Side-chain replacements in a minibinder for 3-hydroxybutyryl-CoA dehydratase

The target was 3-hydroxybutyryl-CoA dehydratase: MTPQDIEAKVGQNVATSEWAEMSQERINQFAEATGDHQFIHVNEEMAKQTPFGGTIAHGFLTLSMIPYLTAESDFPRMDGIKMAVNYGGNKTRFISPVRSGKRIRGHWKLIEMTEKRPGQWQQTCEITIEIEGEEKPALICEWMTQYFV

The starting binder was: GISPEELARRMAAAKTVKAKKRLFVRWLKAHGEEALLAALVAIRQYGDANGPDDDLTAAAYFVAENVSYVSLDDLEATVDAMPDDEYAKYRLN

Backbone model:
């Protein structure tokens, strides 16, 4: 698709990912990588006594899954990309816990597609992470990527 | 101080998710972060006795998630600045 083809989709849902499991193994690896070993993530005996009923994913782990979920989606591909960089994020909200073993998937709504300079585009998506079988999402955020064509 | 069981009752009685969050953060300030498990157990026991309460669980999740990353003073300030009904607007269906 051209940048103009993508720009025409502003205001639309432009992708939905495949489902991915939030396994305890993934949670434990993230705890090791970040040093966040809080009991709600890694201690099943204590976590089952909480309102969550068991261990839950770190909110940042769920956020960090976005690149993987994007790769497992029908996200629009722009022609002629020389480089893409994560520019930043806005308005991240962690809404509902993701229980260990639950499946998640992403939804992308394109909210901005702007050429900042010739050949330099900023794309902003509102991203919602759904938890299978649940009405409330795990998180919602705005994510900005810059593309150089 | 207020027991974890009294905290759970007050959080359940509070009308908004924001008010529930505020009660929990203030309680933790008074009792220390190490009291987090005791509070969560009491909230679970309240739900078991009185039926599921999604707003109570959402408030518990918010506080439990954020105490790993911010001070209780900063978390209280964040909650004070939040809209009263942010939780209700985030629905998929």
């Amino acid at each position: 698709m051209t940048p103009q083809d993508i720009e025409a989709k502003v205001g639309q849902n432009v992708a939905t990912s495949e489902w991915a499991e939030m396994s305890q193994e993934r949670i434990n690896q993230f705890a090791e990588a970040t040093g966040d070993h809080q009991f709600i993530h890694v201690n099943e005996e204590m976590a089952k006594q909480t309102p969550f009923g068991g261990t839950i994913a770190h909110g940042f782990l769920t956020l960090s899954m976005i690149p993987y979920l994007t790769a497992e989606s029908d996200f629009p591909r722009m022609d002629g990309i020389k480089m893409a960089v994560n520019y930043g994020g806005n308005k991240t909200r962690f809404i509902s816990p993701v229980r260990s073993g639950k499946r998640i998937r992403g939804h992308w709504k394109l909210i901005e597609m702007t050429e900042k300079r010739p050949g330099q585009w900023q794309q902003t998506c509102e991203i919602t992470i759904e938890i299978e079988g649940e009405e409330k999402p795990a998180l919602i955020c705005e994510w900005m990527t810059q593309y150089f064509v | 101080g207020i027991s974890p069981e009294e905290l759970a009752r007050r959080m359940a009685a509070a009308k908004t998710v924001k008010a529930k969050k505020r009660l929990f953060v203030r309680w933790l300030k008074a009792h220390g972060e190490e009291a987090l498990l005791a509070a969560l157990v009491a909230i679970r026991q309240y739900g078991d006795a009185n039926g599921p309460d999604d707003d109570l669980t959402a408030a518990a999740y918010f506080v439990a998630e954020n105490v790993s990353y911010v001070s209780l003073d900063d978390l209280e300030a964040t909650v004070d600045a939040m809209p009263d009904d942010e939780y209700a607007k985030y629905r998929l269906n």

All structures and outcomes here were computed, not measured, so read every binding effect as a prediction.

L36D+Y69V+Y87W was predicted to be strongly unfavorable for binding. In the starting binder, L36 lay against target F39, Y87 against target I95, and Y69 hydrogen-bonded to target D36 while touching F60. The variant could not be placed reliably. Putting a charge beside a phenyl ring and removing the tyrosine hydroxyl at 69 were both plausible costs, though neither was tested alone.

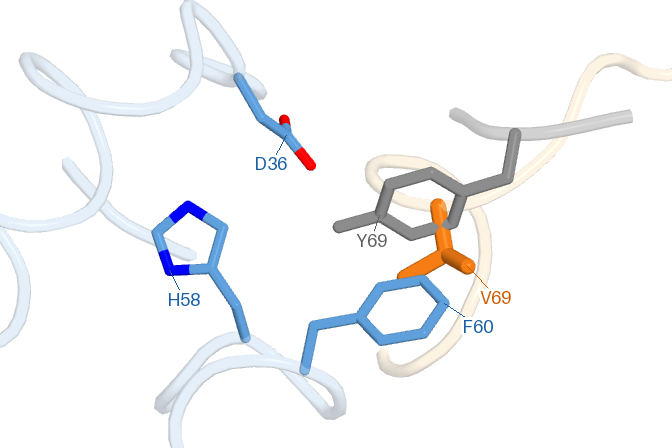
Y69V overlaid on the earlier pose, with the old side chain gray, the new one orange, and target D36, H58 and F60 blue. Throughout, dashed lines are the polar contacts of just the one model drawn; the text counts only contacts that most of the models share.

Relative to the working design, still the starting sequence, V41F+E65R+A88D seemed to greatly disfavor modeled complex formation. Binder V41 and A88 had only grazed target Q49 and K136, whereas E65 had hydrogen-bonded to the backbone of target G59. Arginine cannot accept a hydrogen bond as glutamate does, which may have mattered, but there was no dependable pose to check.

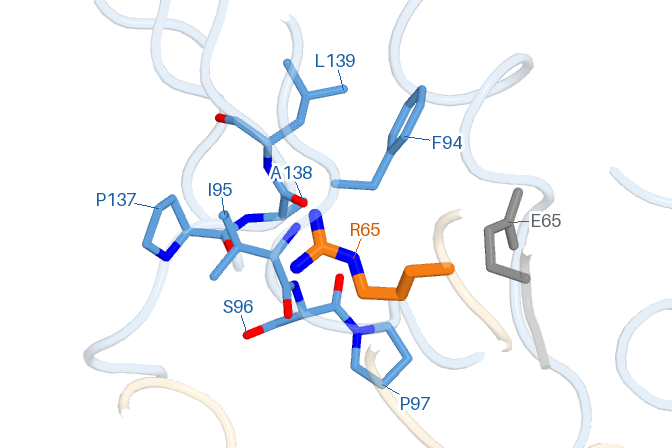
E65R overlaid on the earlier pose, near target F94, I95, P97 and P137.

Predicted affinity increased following L92R, which became part of the working design. Binder L92 had touched target E130 and made a backbone hydrogen bond with target E135. The arginine held no lasting contact, but elsewhere binder D55 gained a salt bridge to target K136. Any benefit was presumably indirect, since the contacts at 92 did not explain it.

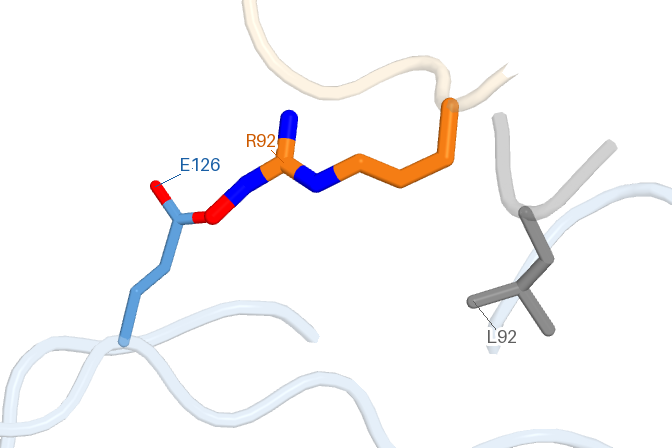
L92R near target E126, with the old binder overlaid on the new pose.

With D55M+Y61T+E86N, recognition of the target was expected to deteriorate sharply. Binder Y61 had nestled among target F52, I56, F94, I95, S96 and P97, while threonine reached only F52 and P97. M55 gave up the salt bridge, and N86 lost a faint touch on target R93. Binder A64 also left target F52 as E65 picked up target H41. Losing the large ring from a mostly nonpolar pocket looked the likeliest cause, although it was not isolated.

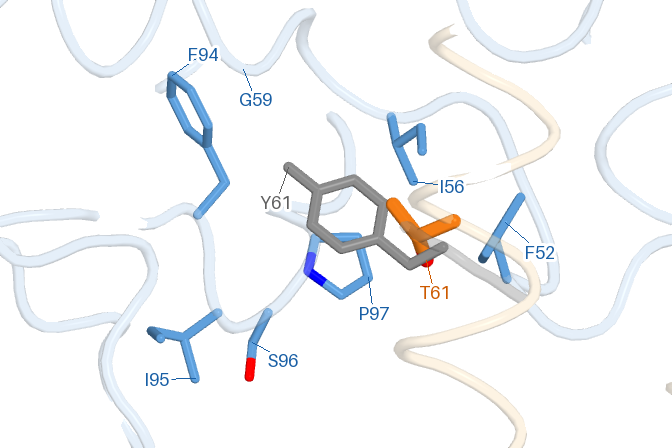
Y61T among target F52, I56, F94, I95, S96 and P97.

L40F+A60E+Y61M was computed to be highly unfavorable for binding. Binder L40 had rested on target F39, T50 and P51, and both A60 and Y61 on target F52. No convincing placement emerged. Crowding at 40, a carboxylate beside F52 or the missing ring at 61 could each have disturbed this hydrophobic patch.

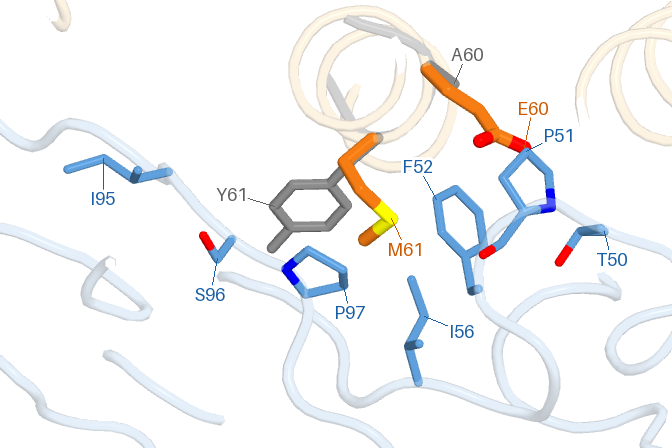
Y61M and A60E overlaid on the earlier pose, near target P51, F52, I56 and P97.

Compared with the working design, Y90E seemed to leave predicted complex formation about the same, and it was not kept. Binder Y90, on helix 6, had leaned on target I140, while glutamate found no stable partner. That contact apparently contributed little.

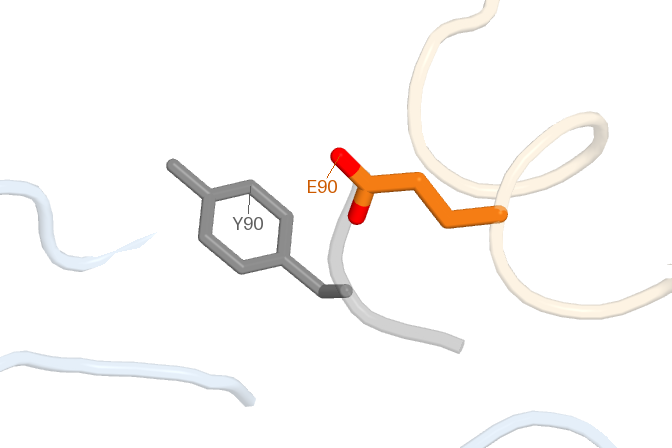
Y90E with the old binder overlaid on the new pose and no target residue near enough to draw.

Modeled affinity fell steeply following L36I+A60L+A64G. Binder L36 had contacted target F39, and both alanines had sat against target F52, with the A64 backbone also hydrogen-bonding to target Q38. The variant's pose was uncertain. Leucine may have been too bulky at 60, and glycine both removes a packing methyl and tends to loosen helices, but the blame could not be divided.

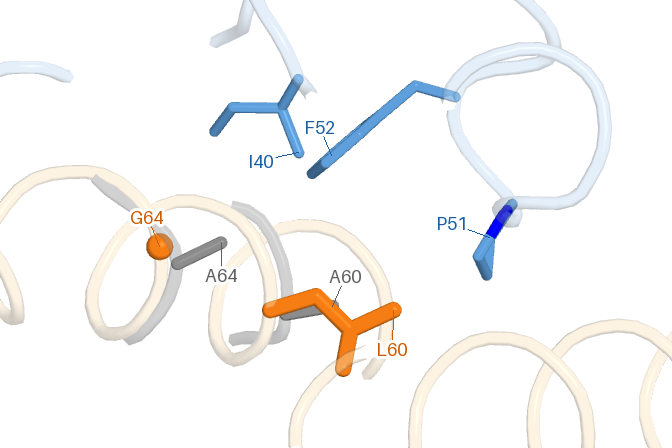
A64G and A60L beside target I40, P51 and F52.

With V41T+R44N+T57M, recognition was predicted to continue essentially unaltered, so the working design stood. Binder R44 had hydrogen-bonded to the backbone of target K48 and T50; asparagine bonded to that of Q49 and T50 and preserved the packing along Q49 to P51. M57 added target P51 to the F52 contact that threonine had made, while T41 drew back from Q49. The salt bridge to target K136 passed from binder D55 to D54. The shorter polar residue seemed an adequate substitute at 44, though gains and losses may have canceled.

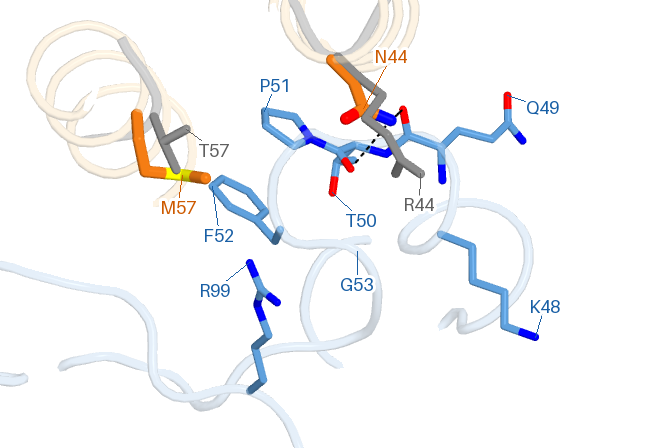
R44N and T57M along target K48, Q49, T50, P51 and F52.

L37E was unfavorable for predicted binding. Glutamate still touched target F39 and M46, as leucine had, but neighboring binder L36 lost its contact with F39. Aromatic and methionine side chains offer a carboxylate little compensation for shedding water, so the same neighbors probably made poorer partners.

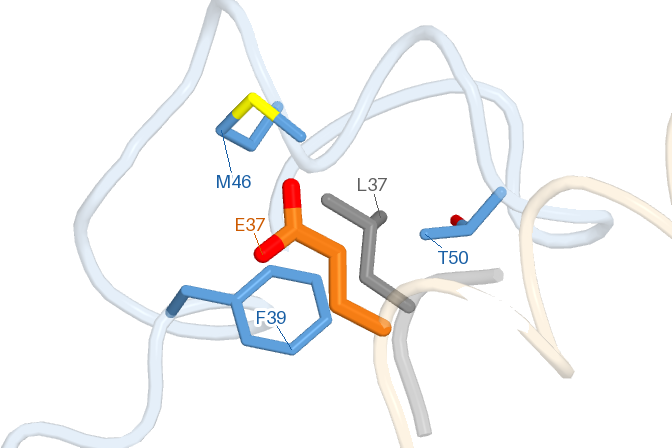
L37E beside target F39, M46 and T50.

Against the working design, L37F+T57F+K89I seemed to favor modeled complex formation, and all three replacements were carried forward alongside L92R. Binder F37 retained target F39 and M46 and added Q49. F57 spread from threonine's contact with target F52 to P51 and P97 as well. Position 89 had no persistent contact before or after, and the salt bridge from binder D55 to target K136 disappeared. Broader aromatic packing, including against proline rings, was a reasonable explanation, but no single replacement could be credited.

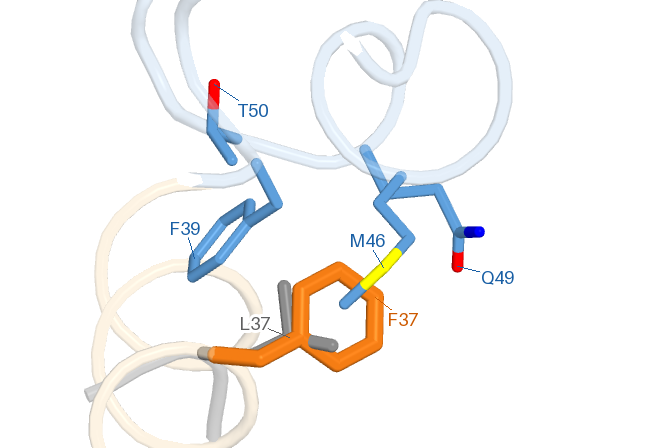
L37F beside target F39, M46, Q49 and T50.

Computed affinity was roughly maintained following R92N, and the working design kept its arginine. Neither side chain engaged the target consistently, suggesting that the earlier gain at this position had not depended on a positive charge.

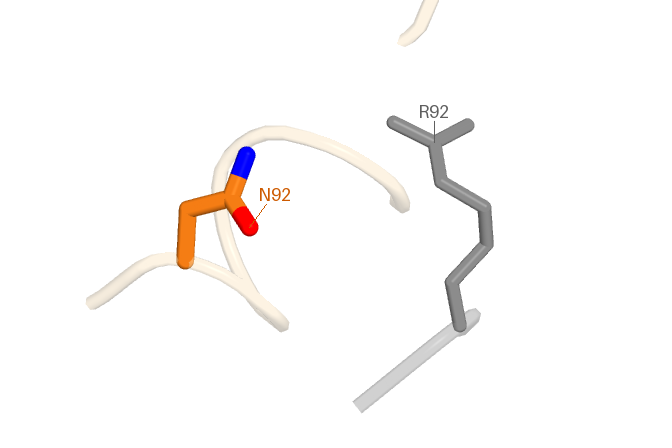
R92N with the old binder overlaid on the new pose and no target residue within drawing range.

With L40K+V67A+R91Y, recognition was predicted to deteriorate badly. Binder V67 had merely brushed target Q38, and R91 had no regular partner by then, whereas L40 had been seated on target F39, T50 and P51. A charge in that largely nonpolar seat was the natural suspect, though the variant gave no trustworthy pose.

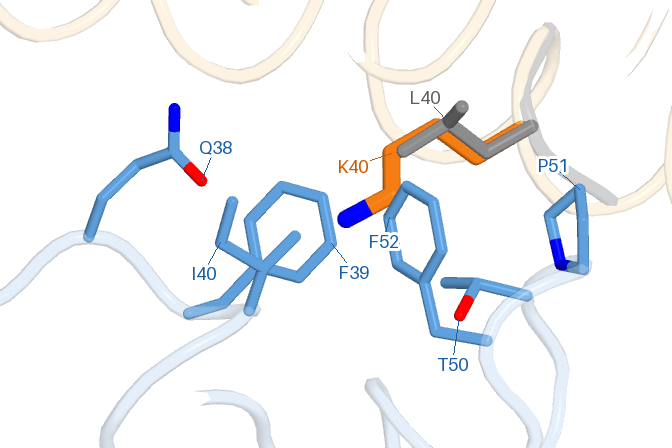
L40K overlaid on the earlier pose, near target F39, T50, P51 and F52.

F37I was predicted to be unfavorable for binding. Isoleucine preserved the contacts with target F39 and M46 but fell short of Q49. Because this replacement came alone, it suggested that being hydrophobic was not all that counted at binder position 37, and that the ring's reach or shape helped too.

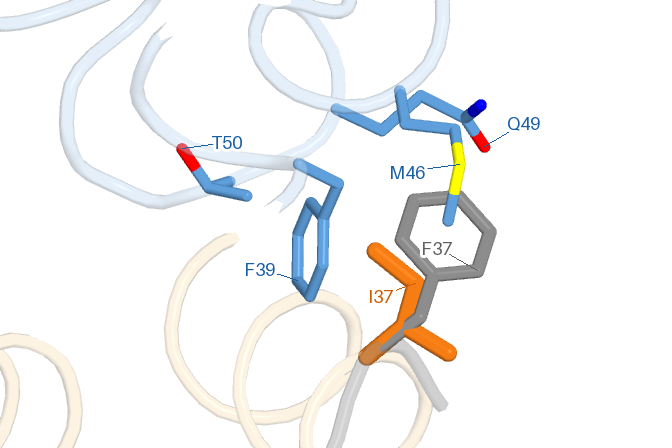
F37I next to target F39, M46, Q49 and T50.

Relative to the working design, L40E+I43F+E86K seemed to disfavor computed complex formation by a wide margin. Binder E40 held on to target T50 but lost F39 and P51. F43 touched P51 as isoleucine had, K86 lost a marginal contact with target R93, and binder Y69 stopped packing against target D36. The lost hydrophobic contacts again pointed toward position 40, although the accompanying replacements may have contributed.

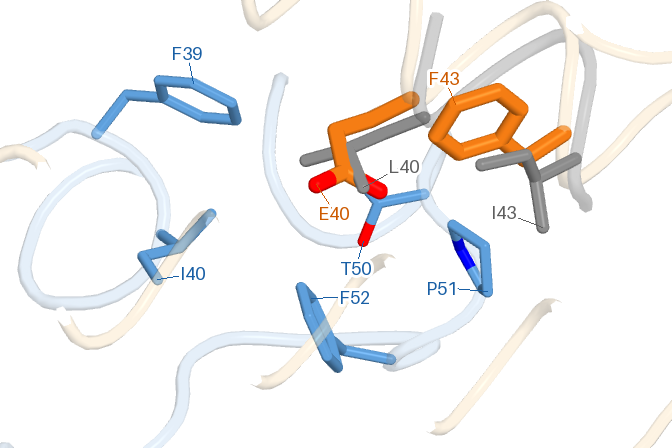
L40E and I43F near target F39, T50, P51 and F52.

Expected affinity dropped heavily following F37V+A60F+Y69H. Binder F37 had covered target F39, M46 and Q49, A60 had just skimmed target P51 and F52, and Y69 had hydrogen-bonded to target D36 while lying against F60. The modeling settled on no reliable arrangement. Valine and histidine may have been too short for those contacts, and phenylalanine too large for the gap at 60.

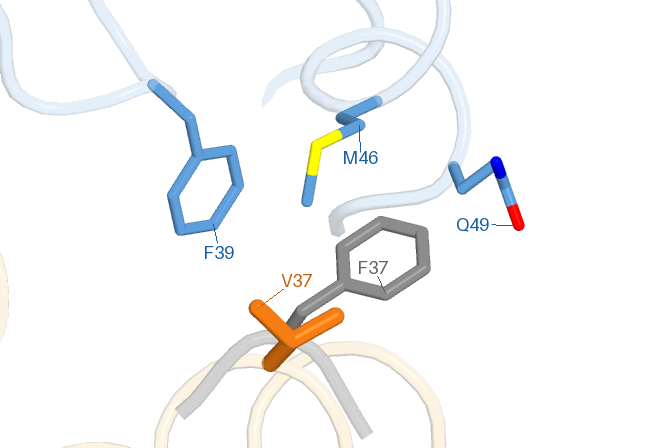
F37V beside target F39, M46 and Q49.

With Y90W, recognition was expected to stay much as it was, and tyrosine was retained. Binder Y90 had been touching target I95, P137 and I140, while tryptophan made no sustained contact. As with glutamate earlier, giving up this packing appeared to cost little.

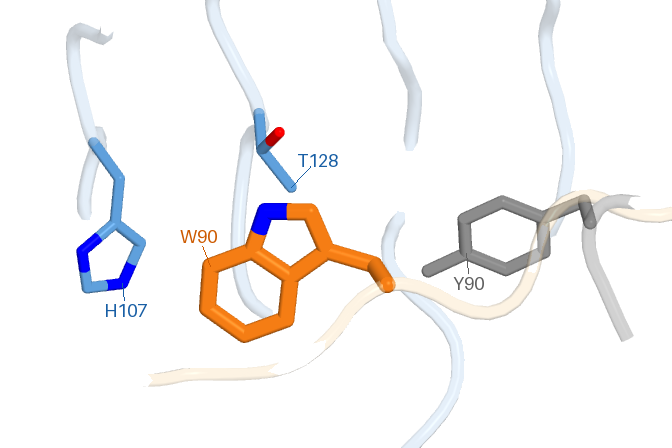
Y90W near target H107 and T128, with the old binder overlaid on the new pose.

The best design overall carried L37F+T57F+K89I+L92R and was predicted to bind far better than the start: GISPEELARRMAAAKTVKAKKRLFVRWLKAHGEEALFAALVAIRQYGDANGPDDDLFAAAYFVAENVSYVSLDDLEATVDAMPDDEYAIYRRN

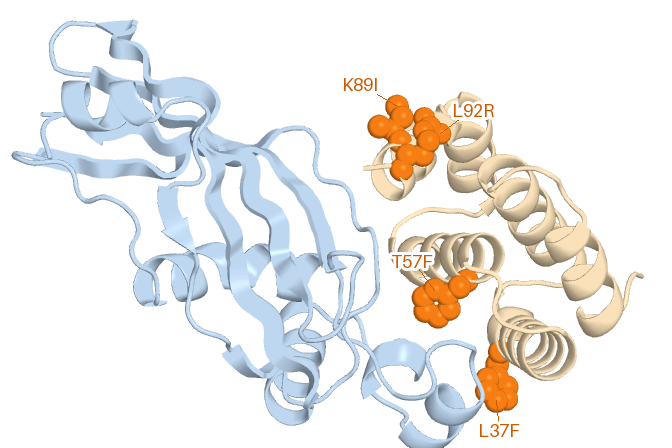
The final complex, with the target pale blue, the binder pale orange and the side chains that differ from the start as orange spheres.

Taken together, the predictions favored nonpolar coverage of target F39, M46, P51, F52 and P97 by binder helices 3 and 4. Phenylalanine at 37 had the most direct support, since it outperformed isoleucine in a single replacement. Leucine at 36 and 40, phenylalanine at 57, tyrosine at 61 and small alanines at 60 and 64 were also favored, although that evidence came from combined replacements.

Around this core, the best model kept hydrogen bonds from binder R44 and E65 to the target backbone, from S68 and the A64 backbone to target Q38, and from Y69 to target D36. Asparagine appeared workable at 44. On helix 6, position 90 was tolerant, and 92 did about equally well with arginine or asparagine, arginine having beaten leucine. The predictions argued against charges at 36, 37, 40 or 60, extra bulk at 60, and shortening the tyrosines at 61 and 69, though among these only the charge at 37 was tested by itself.